User: How does a small helical protein grip a site where exposed hydrophobic side chains lie beside positive charges, mostly on strands? The target is beta-hydroxyacyl-ACP dehydratase from a Planctomycetota bacterium.

Target sequence: MVDRAIWVSEDRLQCMGVKHCRDDEFWVKCHIPGRPIFPGVLQIEASAQLSSWLFRTRYPALGFLGFMRCDNVIFRGQVVPGDSFYMLIKEVSANPKRFVSDVQGLVNNKLVFEARVTGFAM

Starting binder: SEERMKKLFKNPELKQKFYDLAEDRMAELRRKNPPKSKEEEDEILDIEADLIKETFEEVDAAQ

Co-folded model of the target and the binder:
């Protein structure tokens, strides 16, 4: 769901990625007629994927992240086709067994999504 | 192993059973032991990691 990681901090505890929301994507035609919105569940999915990617850059021996939990989810604005959904990831706790990351999603420099993502390695 | 997890997750009922049971057990842990600091949160996270692995083994063994 993430198009590209565009920046990673030197300590690999933060990164920024982007999802370009196109009008030809599957979720556009499956949404409410006349009001295509990038679904919140896909915002969560993209953020979780990017968070997992960042974690794995520090723990590359991990094979499988088998359980993901999302807490404190807040949607502050809509994301529509034509928007670029930027995700800022800040990993706040991690060890080889699990990570916790704070996530912010932005469109046009405005905060539209927040969550805390927890991933468990199995 | 990763291969065992992929096999179990191909069955939607077993995957859902695992997720439901793991979430129930994690919620019970936090209800009985609400964390009051970052240190306590980290301790609970480590216990939850072990709890999830145990829950997977139970669901996998029951198939």
């Amino acid at each position: 769901m993430v198009d590209r990681a565009i920046w990673v901090s030197e300590d690999r505890l933060q990164c920024m990625g982007v999802k370009h929301c196109r009008d030809d994507e599957f979720w556009v035609k499956c949404h409410i007629p006349g009001r295509p919105i990038f679904p919140g569940v896909l915002q969560i999915e993209a953020s979780a994927q990017l968070s997992s990617w960042l974690f794995r850059t520090r723990y590359p021996a991990l094979g499988f992240l088998g359980f993901m939990r999302c807490d404190n989810v807040i949607f502050r604005g809509q994301v529509v086709p034509g928007d670029s959904f930027y995700m800022l990831i800040k990993e706040v706790s991690a060890n080889p067994k699990r990570f916790v990351s704070d996530v912010q999603g932005l469109v046009n420099n405005k905060l539209v999504f927040e969550a805390r993502v927890t991933g468990f390695a199995m | 192993s990763e291969e065992r997890m992929k096999k179990l997750f191909k069955n939607p009922e077993l995957k859902q059973k695992f997720y439901d049971l793991a979430e129930d057990r994690m919620a019970e842990l936090r209800r009985k032991n609400p964390p009051k600091s970052k240190e306590e949160e980290d301790e609970i996270l480590d216990i939850e990691a072990d709890l999830i692995k145990e829950t997977f083994e139970e669901v996998d063994a029951a198939q």

Expert: It needs to cover the nonpolar surface while giving the charges partners. Every structure and outcome here comes from prediction, not from an assay. Residues named from Gly63 upward are the target's, and lower numbers are the binder's. Each candidate is built on and compared with the reference, the best design so far.

User: In helix 2, Tyr19 hydrogen-bonds to the target's Gly66 backbone and rests on Phe67, while Met26 touches Phe67, Arg69 and Phe120. Do Tyr19 to Ile and Met26 to Ala impair binding?

Expert: Yes, predicted binding is impaired. Ile19 only grazes Phe67 and Ala26 only grazes Arg69, though Leu45 picks up Phe120. Losing the hydrogen bond and uncovering aromatic surface probably both cost something.

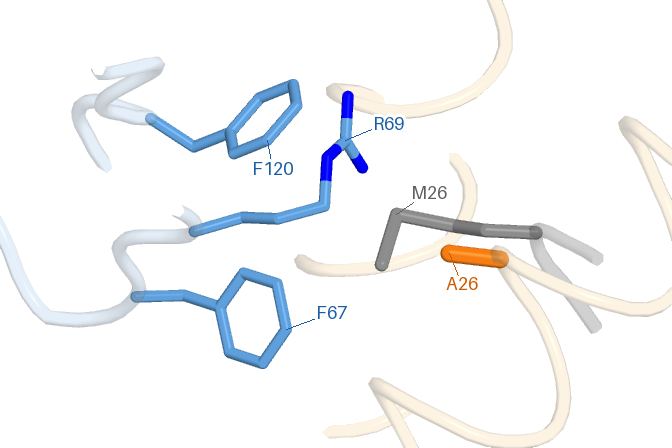
Met26 to Ala, old side chain gray and new orange, with target Phe67, Arg69 and Phe120 in blue. Here and below, any dashes link polar atoms that lie close in one sampled model; only those that persist from model to model count as bonds in the text.

User: Glu2 in helix 1 lies against Phe64. Asp46 in helix 3 hydrogen-bonds to Asn95 and pairs with Arg98. Is Glu2 to Gln with Asp46 to Val a downgrade?

Expert: Yes, a large predicted downgrade, with no reliable bound arrangement. Valine can make neither of the aspartate's polar links, so it is the likelier culprit.

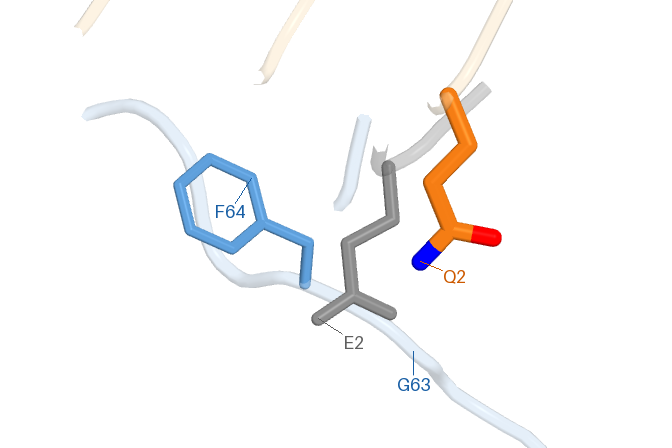
Glu2 to Gln, overlaid on the earlier pose, near target Gly63 and Phe64.

User: Asp42, also in helix 3, hydrogen-bonds to Ser93 and shares Arg98 with Asp46. Your verdict on Asp42 to Tyr and Asp46 to Tyr: tighter, looser or the same?

Expert: Much looser in the prediction, and the binder's placement becomes uncertain. Bulky neutral rings presumably cannot replace the carboxylates around Arg98.

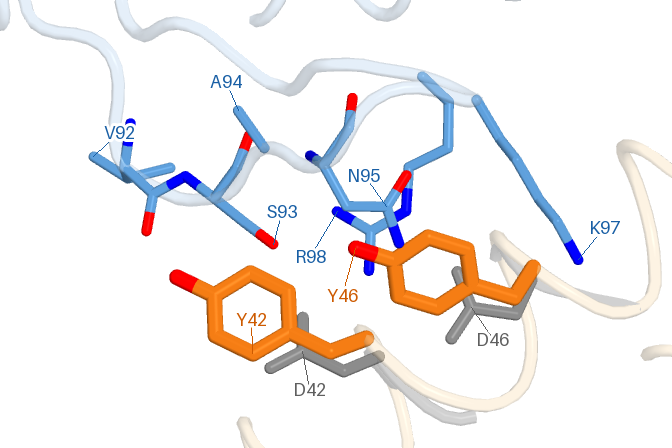
Asp42 to Tyr and Asp46 to Tyr, overlaid on the earlier pose, by target Ser93, Asn95 and Arg98.

User: Phe9 in helix 1 meets Phe64, and Leu45 in helix 3 rests on Arg98 and Val100. Does binding survive Phe9 to Lys and Leu45 to Ala?

Expert: No, predicted binding weakens sharply, leaving no trustworthy pose. Both mutations remove hydrophobic cover, and either could be responsible.

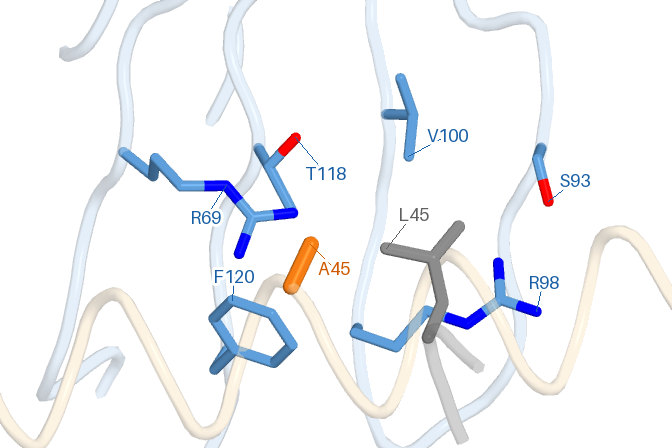
Leu45 to Ala, overlaid on the earlier pose, near target Arg98, Val100 and Phe120.

User: Met5 in helix 1 touches Phe64 and Met122. Would Met5 to Phe be an upgrade, together with Asp42 to Glu at the Ser93 and Arg98 contact?

Expert: No, a large computed downgrade. The complex is too uncertain to show why two fairly conservative changes cost so much.

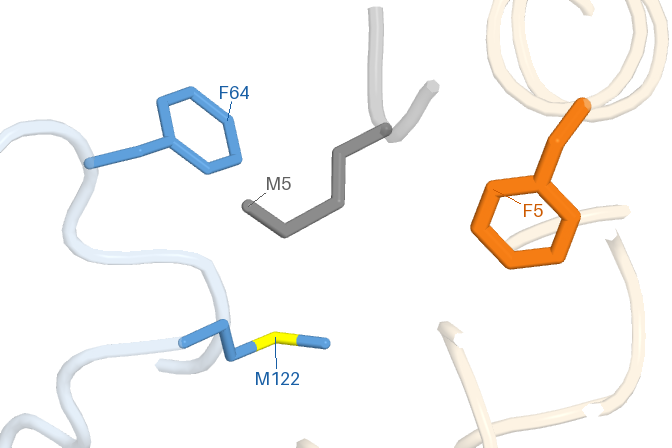
Met5 to Phe, overlaid on the earlier pose, beside target Phe64 and Met122.

User: Ile52 in helix 3 contacts Phe67, Phe120 and Met122. What affinity change is expected from Ile52 to Val plus Met26 to Ala, next to it on the same rings?

Expert: A predicted decrease. Val52 keeps its partners, but Ala26 again barely reaches Arg69. Both candidates with Ala26 lose ground, suggesting that the phenylalanines need a longer side chain over them.

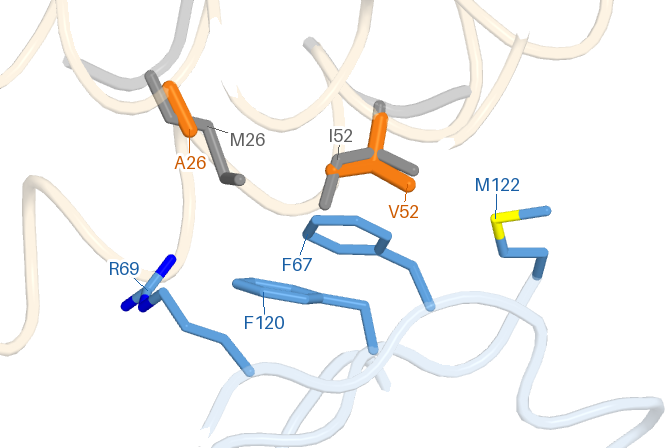
Ile52 to Val and Met26 to Ala, with target Phe67, Arg69, Phe120 and Met122.

User: Lys53 in helix 3 leans on Met122, as Met5 does. Do Lys53 to Glu and Met5 to Phe impair binding?

Expert: Yes, severely in the model, which finds no convincing pose. Phe5 is a repeat suspect, though a carboxylate may also suit Met122 poorly.

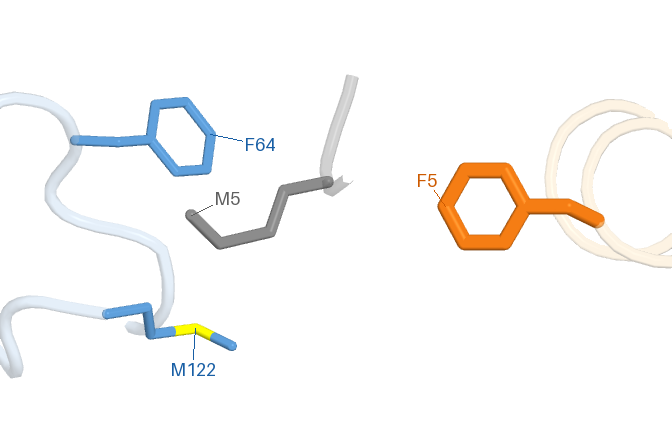
Met5 to Phe, superimposed on the earlier pose, with target Phe64 and Met122.

User: Gln16 in helix 2 has no steady target contact. Is Gln16 to Glu with Met5 to Phe a downgrade?

Expert: Yes, a predicted downgrade. Phe5 keeps Phe64 and Met122 and adds Gly66, but Phe9 loses Phe64, Phe18 loses Met122 and Met26 loses Arg69. The rigid ring may displace its neighbors.

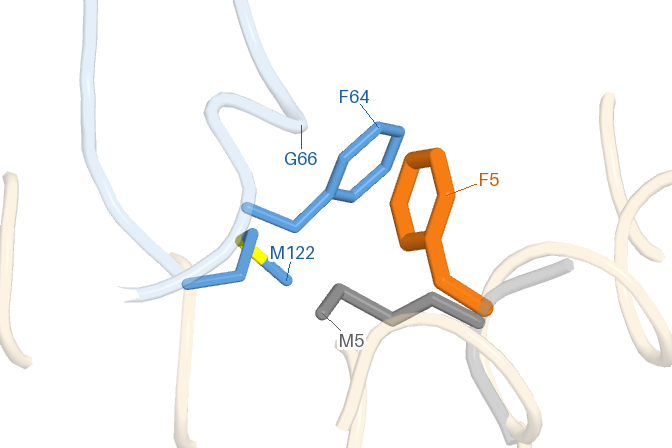
Met5 to Phe among target Phe64, Gly66 and Met122.

User: Glu2 sits on Phe64 and Lys53 on Met122. Your verdict on Glu2 to Met with Lys53 to Met?

Expert: Tighter, as predicted binding goes, so this becomes the reference. Met2 covers Gly63 and Phe64, and Met53 stays on Met122, although Met5 leaves Phe64 and Met26 leaves Arg69. Flexible, uncharged chains plausibly suit these nonpolar loop residues, but the credit cannot be divided.

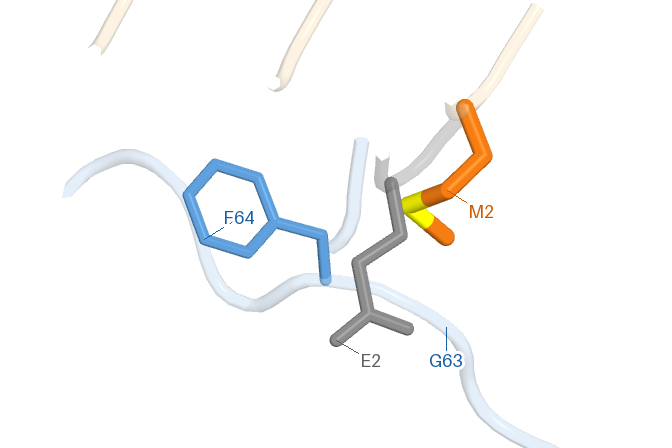
Glu2 to Met beside target Gly63 and Phe64.

User: Ala49 in helix 3 sits against Lys97 and Phe120. Does binding survive Ala49 to Phe, along with Tyr19 to His at Gly66 and Phe67?

Expert: No, it is predicted to weaken. His19 keeps Phe67 but loses the backbone hydrogen bond. Phe49 keeps its partners, yet Asp50's salt bridge to Lys97 disappears, perhaps through crowding.

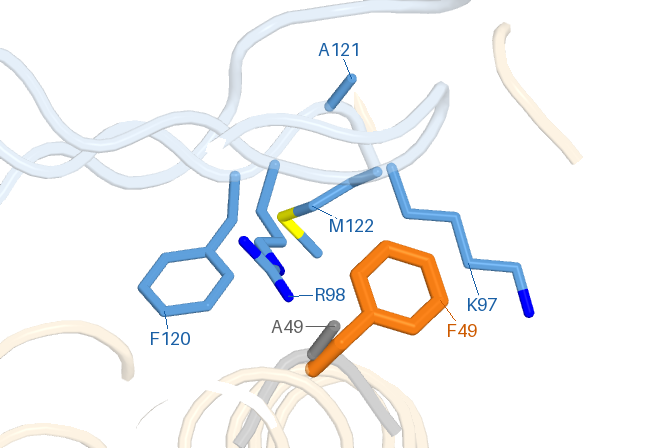
Ala49 to Phe near target Lys97, Arg98 and Phe120.

User: Arg30 in helix 2 lies near the like-charged Arg69. Would Arg30 to Leu with Ala49 to Leu be an upgrade?

Expert: No, a steep predicted downgrade without a dependable pose. Removing repulsion ought to help, which casts suspicion on the added bulk at 49, though Arg30 may also support the fold.

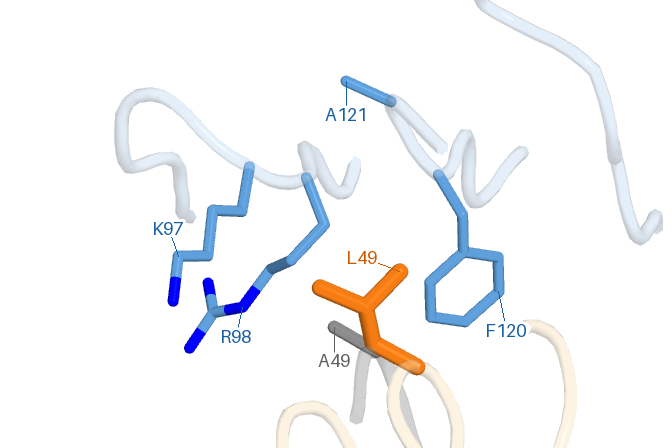
Ala49 to Leu near target Lys97, Arg98 and Phe120.

User: Phe56 in helix 3 touches Met122. What is expected from Phe56 to Trp with Ala49 to Met?

Expert: A large drop in predicted affinity, with the docking unresolved. Both side chains grow, and may keep helix 3 from seating.

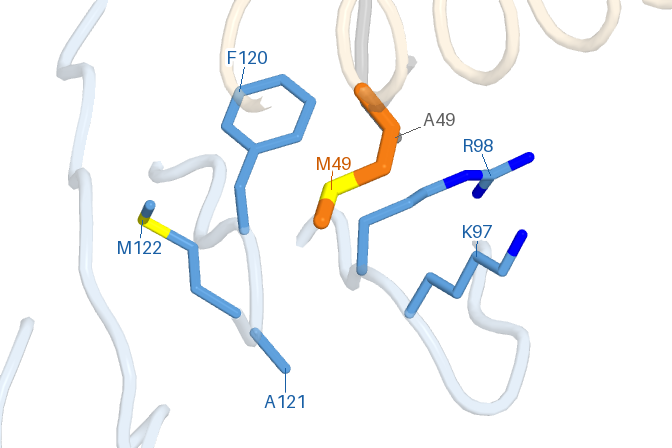
Ala49 to Met near target Lys97, Phe120 and Met122.

User: Phe18 in helix 2 contacts Phe67 and Met122. Do Phe18 to Ile and Ala49 to Val impair binding?

Expert: Yes, predicted binding is badly impaired. Ile18 has no steady contact, while Val49 adds Arg98 to its partners and Met5 regains Phe64. Losing the ring may matter, and every enlargement at 49 has accompanied a decline, although never alone.

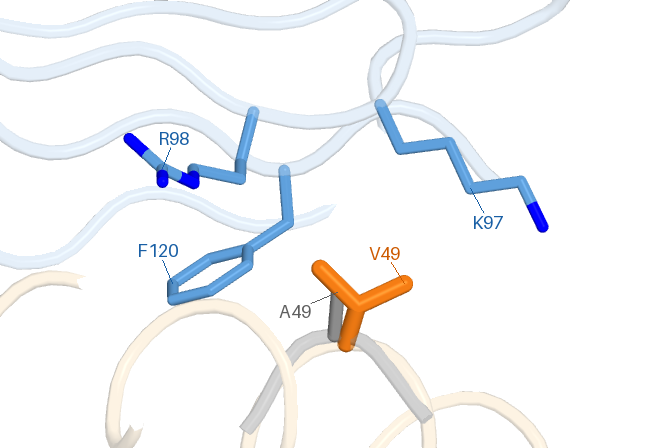
Ala49 to Val with target Lys97, Arg98 and Phe120.

User: Is Phe18 to Trp a downgrade, paired with Asp60 to Ala, a helix 3 position with no steady contact?

Expert: Yes, a computed downgrade. Trp18 keeps Phe67 and Met122, but Met2 loses Gly63 and Phe64 as Met5 returns to Phe64. The larger ring may shift helix 1.

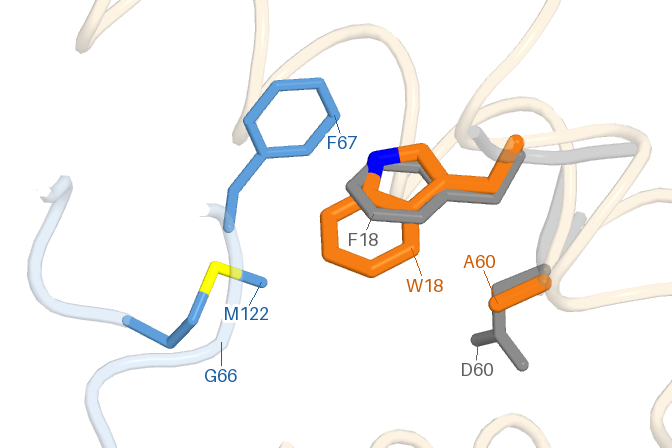
Phe18 to Trp and Asp60 to Ala, with target Gly66, Phe67 and Met122.

User: Glu48 in helix 3 pairs with Arg69 and touches Phe120. Your verdict on Glu48 to Gln with Asp42 to Glu?

Expert: Looser in the model. Glu42 keeps Ser93 and Arg98, adding a backbone hydrogen bond to the latter. Gln48 keeps only Phe120, while Arg69 pairs with Glu23 and is no longer near Arg30. Met5 regains Phe64. The lost Glu48 salt bridge may be the cost, but Glu42 has now appeared in two weaker candidates.

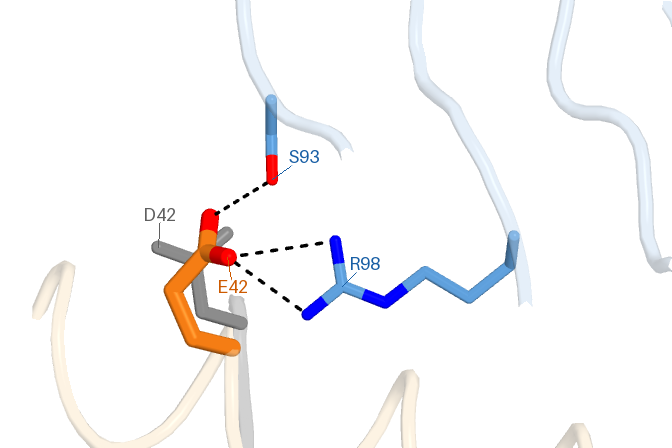
Asp42 to Glu with target Ser93 and Arg98.

User: In this reference, Phe9 touches Phe64, Gly66 and Met122, and Glu23 in helix 2 touches Phe67. Does binding survive Phe9 to Asn and Glu23 to Asp?

Expert: Yes, predicted binding is about unchanged, and the reference stays. Asn9 loses steady contact, Asp23 only brushes Phe67, and Met2 leaves Gly63. Met5 moves from Met122 to Phe64 and Gly66, possibly filling in for the ring.

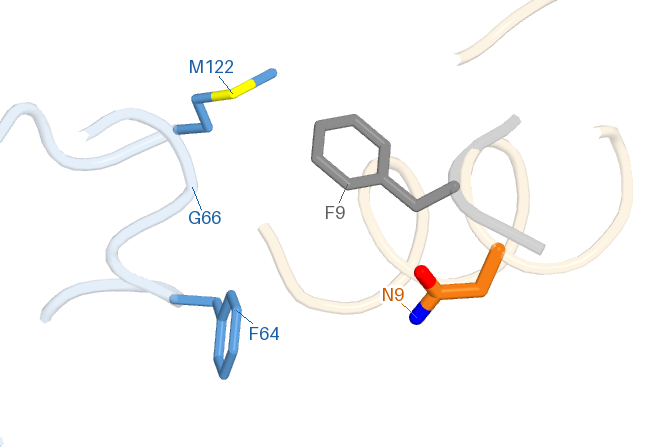
Phe9 to Asn near target Phe64, Gly66 and Met122.

User: Would Phe9 to Tyr be an upgrade, with Phe56 to Met on Met122?

Expert: No, a predicted downgrade. Tyr9 keeps Phe64 and hydrogen-bonds to the Gly66 backbone but loses Met122. Met56 holds Met122, and Met5 regains Phe64. The contacts give no clear explanation, though position 56 may prefer a ring.

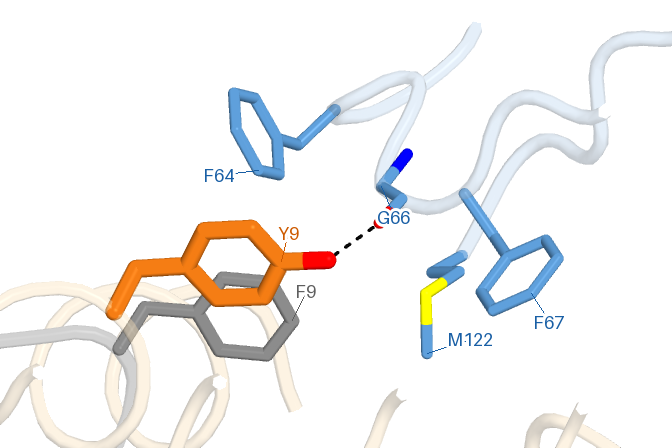
Phe9 to Tyr with target Phe64, Gly66, Phe67 and Met122.

User: What is expected from Ile52 to Leu, over Phe67, Phe120 and Met122, with Phe56 to Tyr?

Expert: An increase in predicted affinity, making this the reference. Both keep their partners, while Met5 and Lys6 gain Phe64. Reshaping at similar size may let the helices settle better, though neither mutation is tested alone.

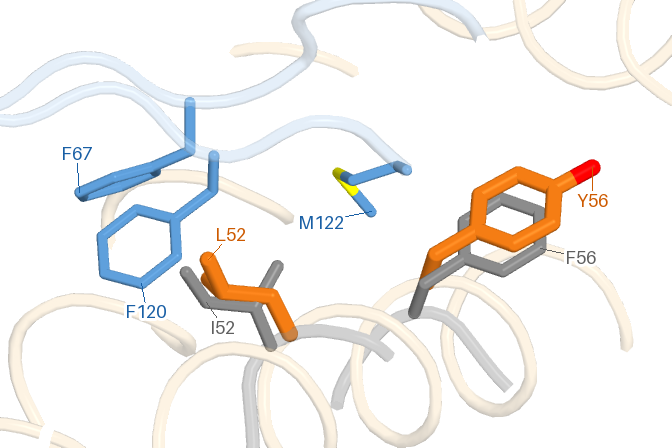
Ile52 to Leu and Phe56 to Tyr against target Phe67, Phe120 and Met122.

User: Which design is best overall, and what does this target want?

Expert: That last candidate, which carries Glu2 to Met, Ile52 to Leu, Lys53 to Met and Phe56 to Tyr. Its modelled interface is confident and improves on the start.

Final binder: SMERMKKLFKNPELKQKFYDLAEDRMAELRRKNPPKSKEEEDEILDIEADLLMETYEEVDAAQ

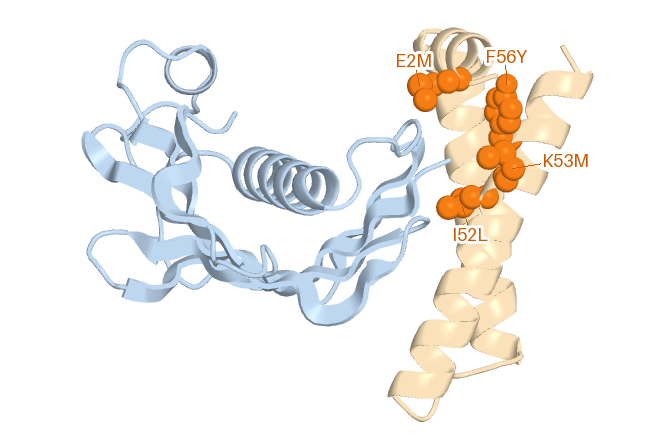
The whole final complex, target pale blue and binder pale orange, with changed side chains as orange spheres.

The predictions favor hydrophobic cover for the target's Phe64, Phe67, Phe120 and Met122, from methionines at binder positions 2, 5, 26 and 53, Phe18, Leu52 and Tyr56. Tyr19 adds a hydrogen bond to the Gly66 backbone, and Leu45 covers Arg98 and Val100. They also favor acids facing the positive charges: Asp42 and Asp46 at Arg98, Glu48 at Arg69 and Asp50 at Lys97. Positions 9 and 23 allow some latitude.

Because mutations come in pairs, individual blame remains an inference, but the predictions argue against enlarging Ala49, putting phenylalanine at 5, trimming Met26, replacing Phe18 or Tyr19, and neutralizing the acids that face the arginines.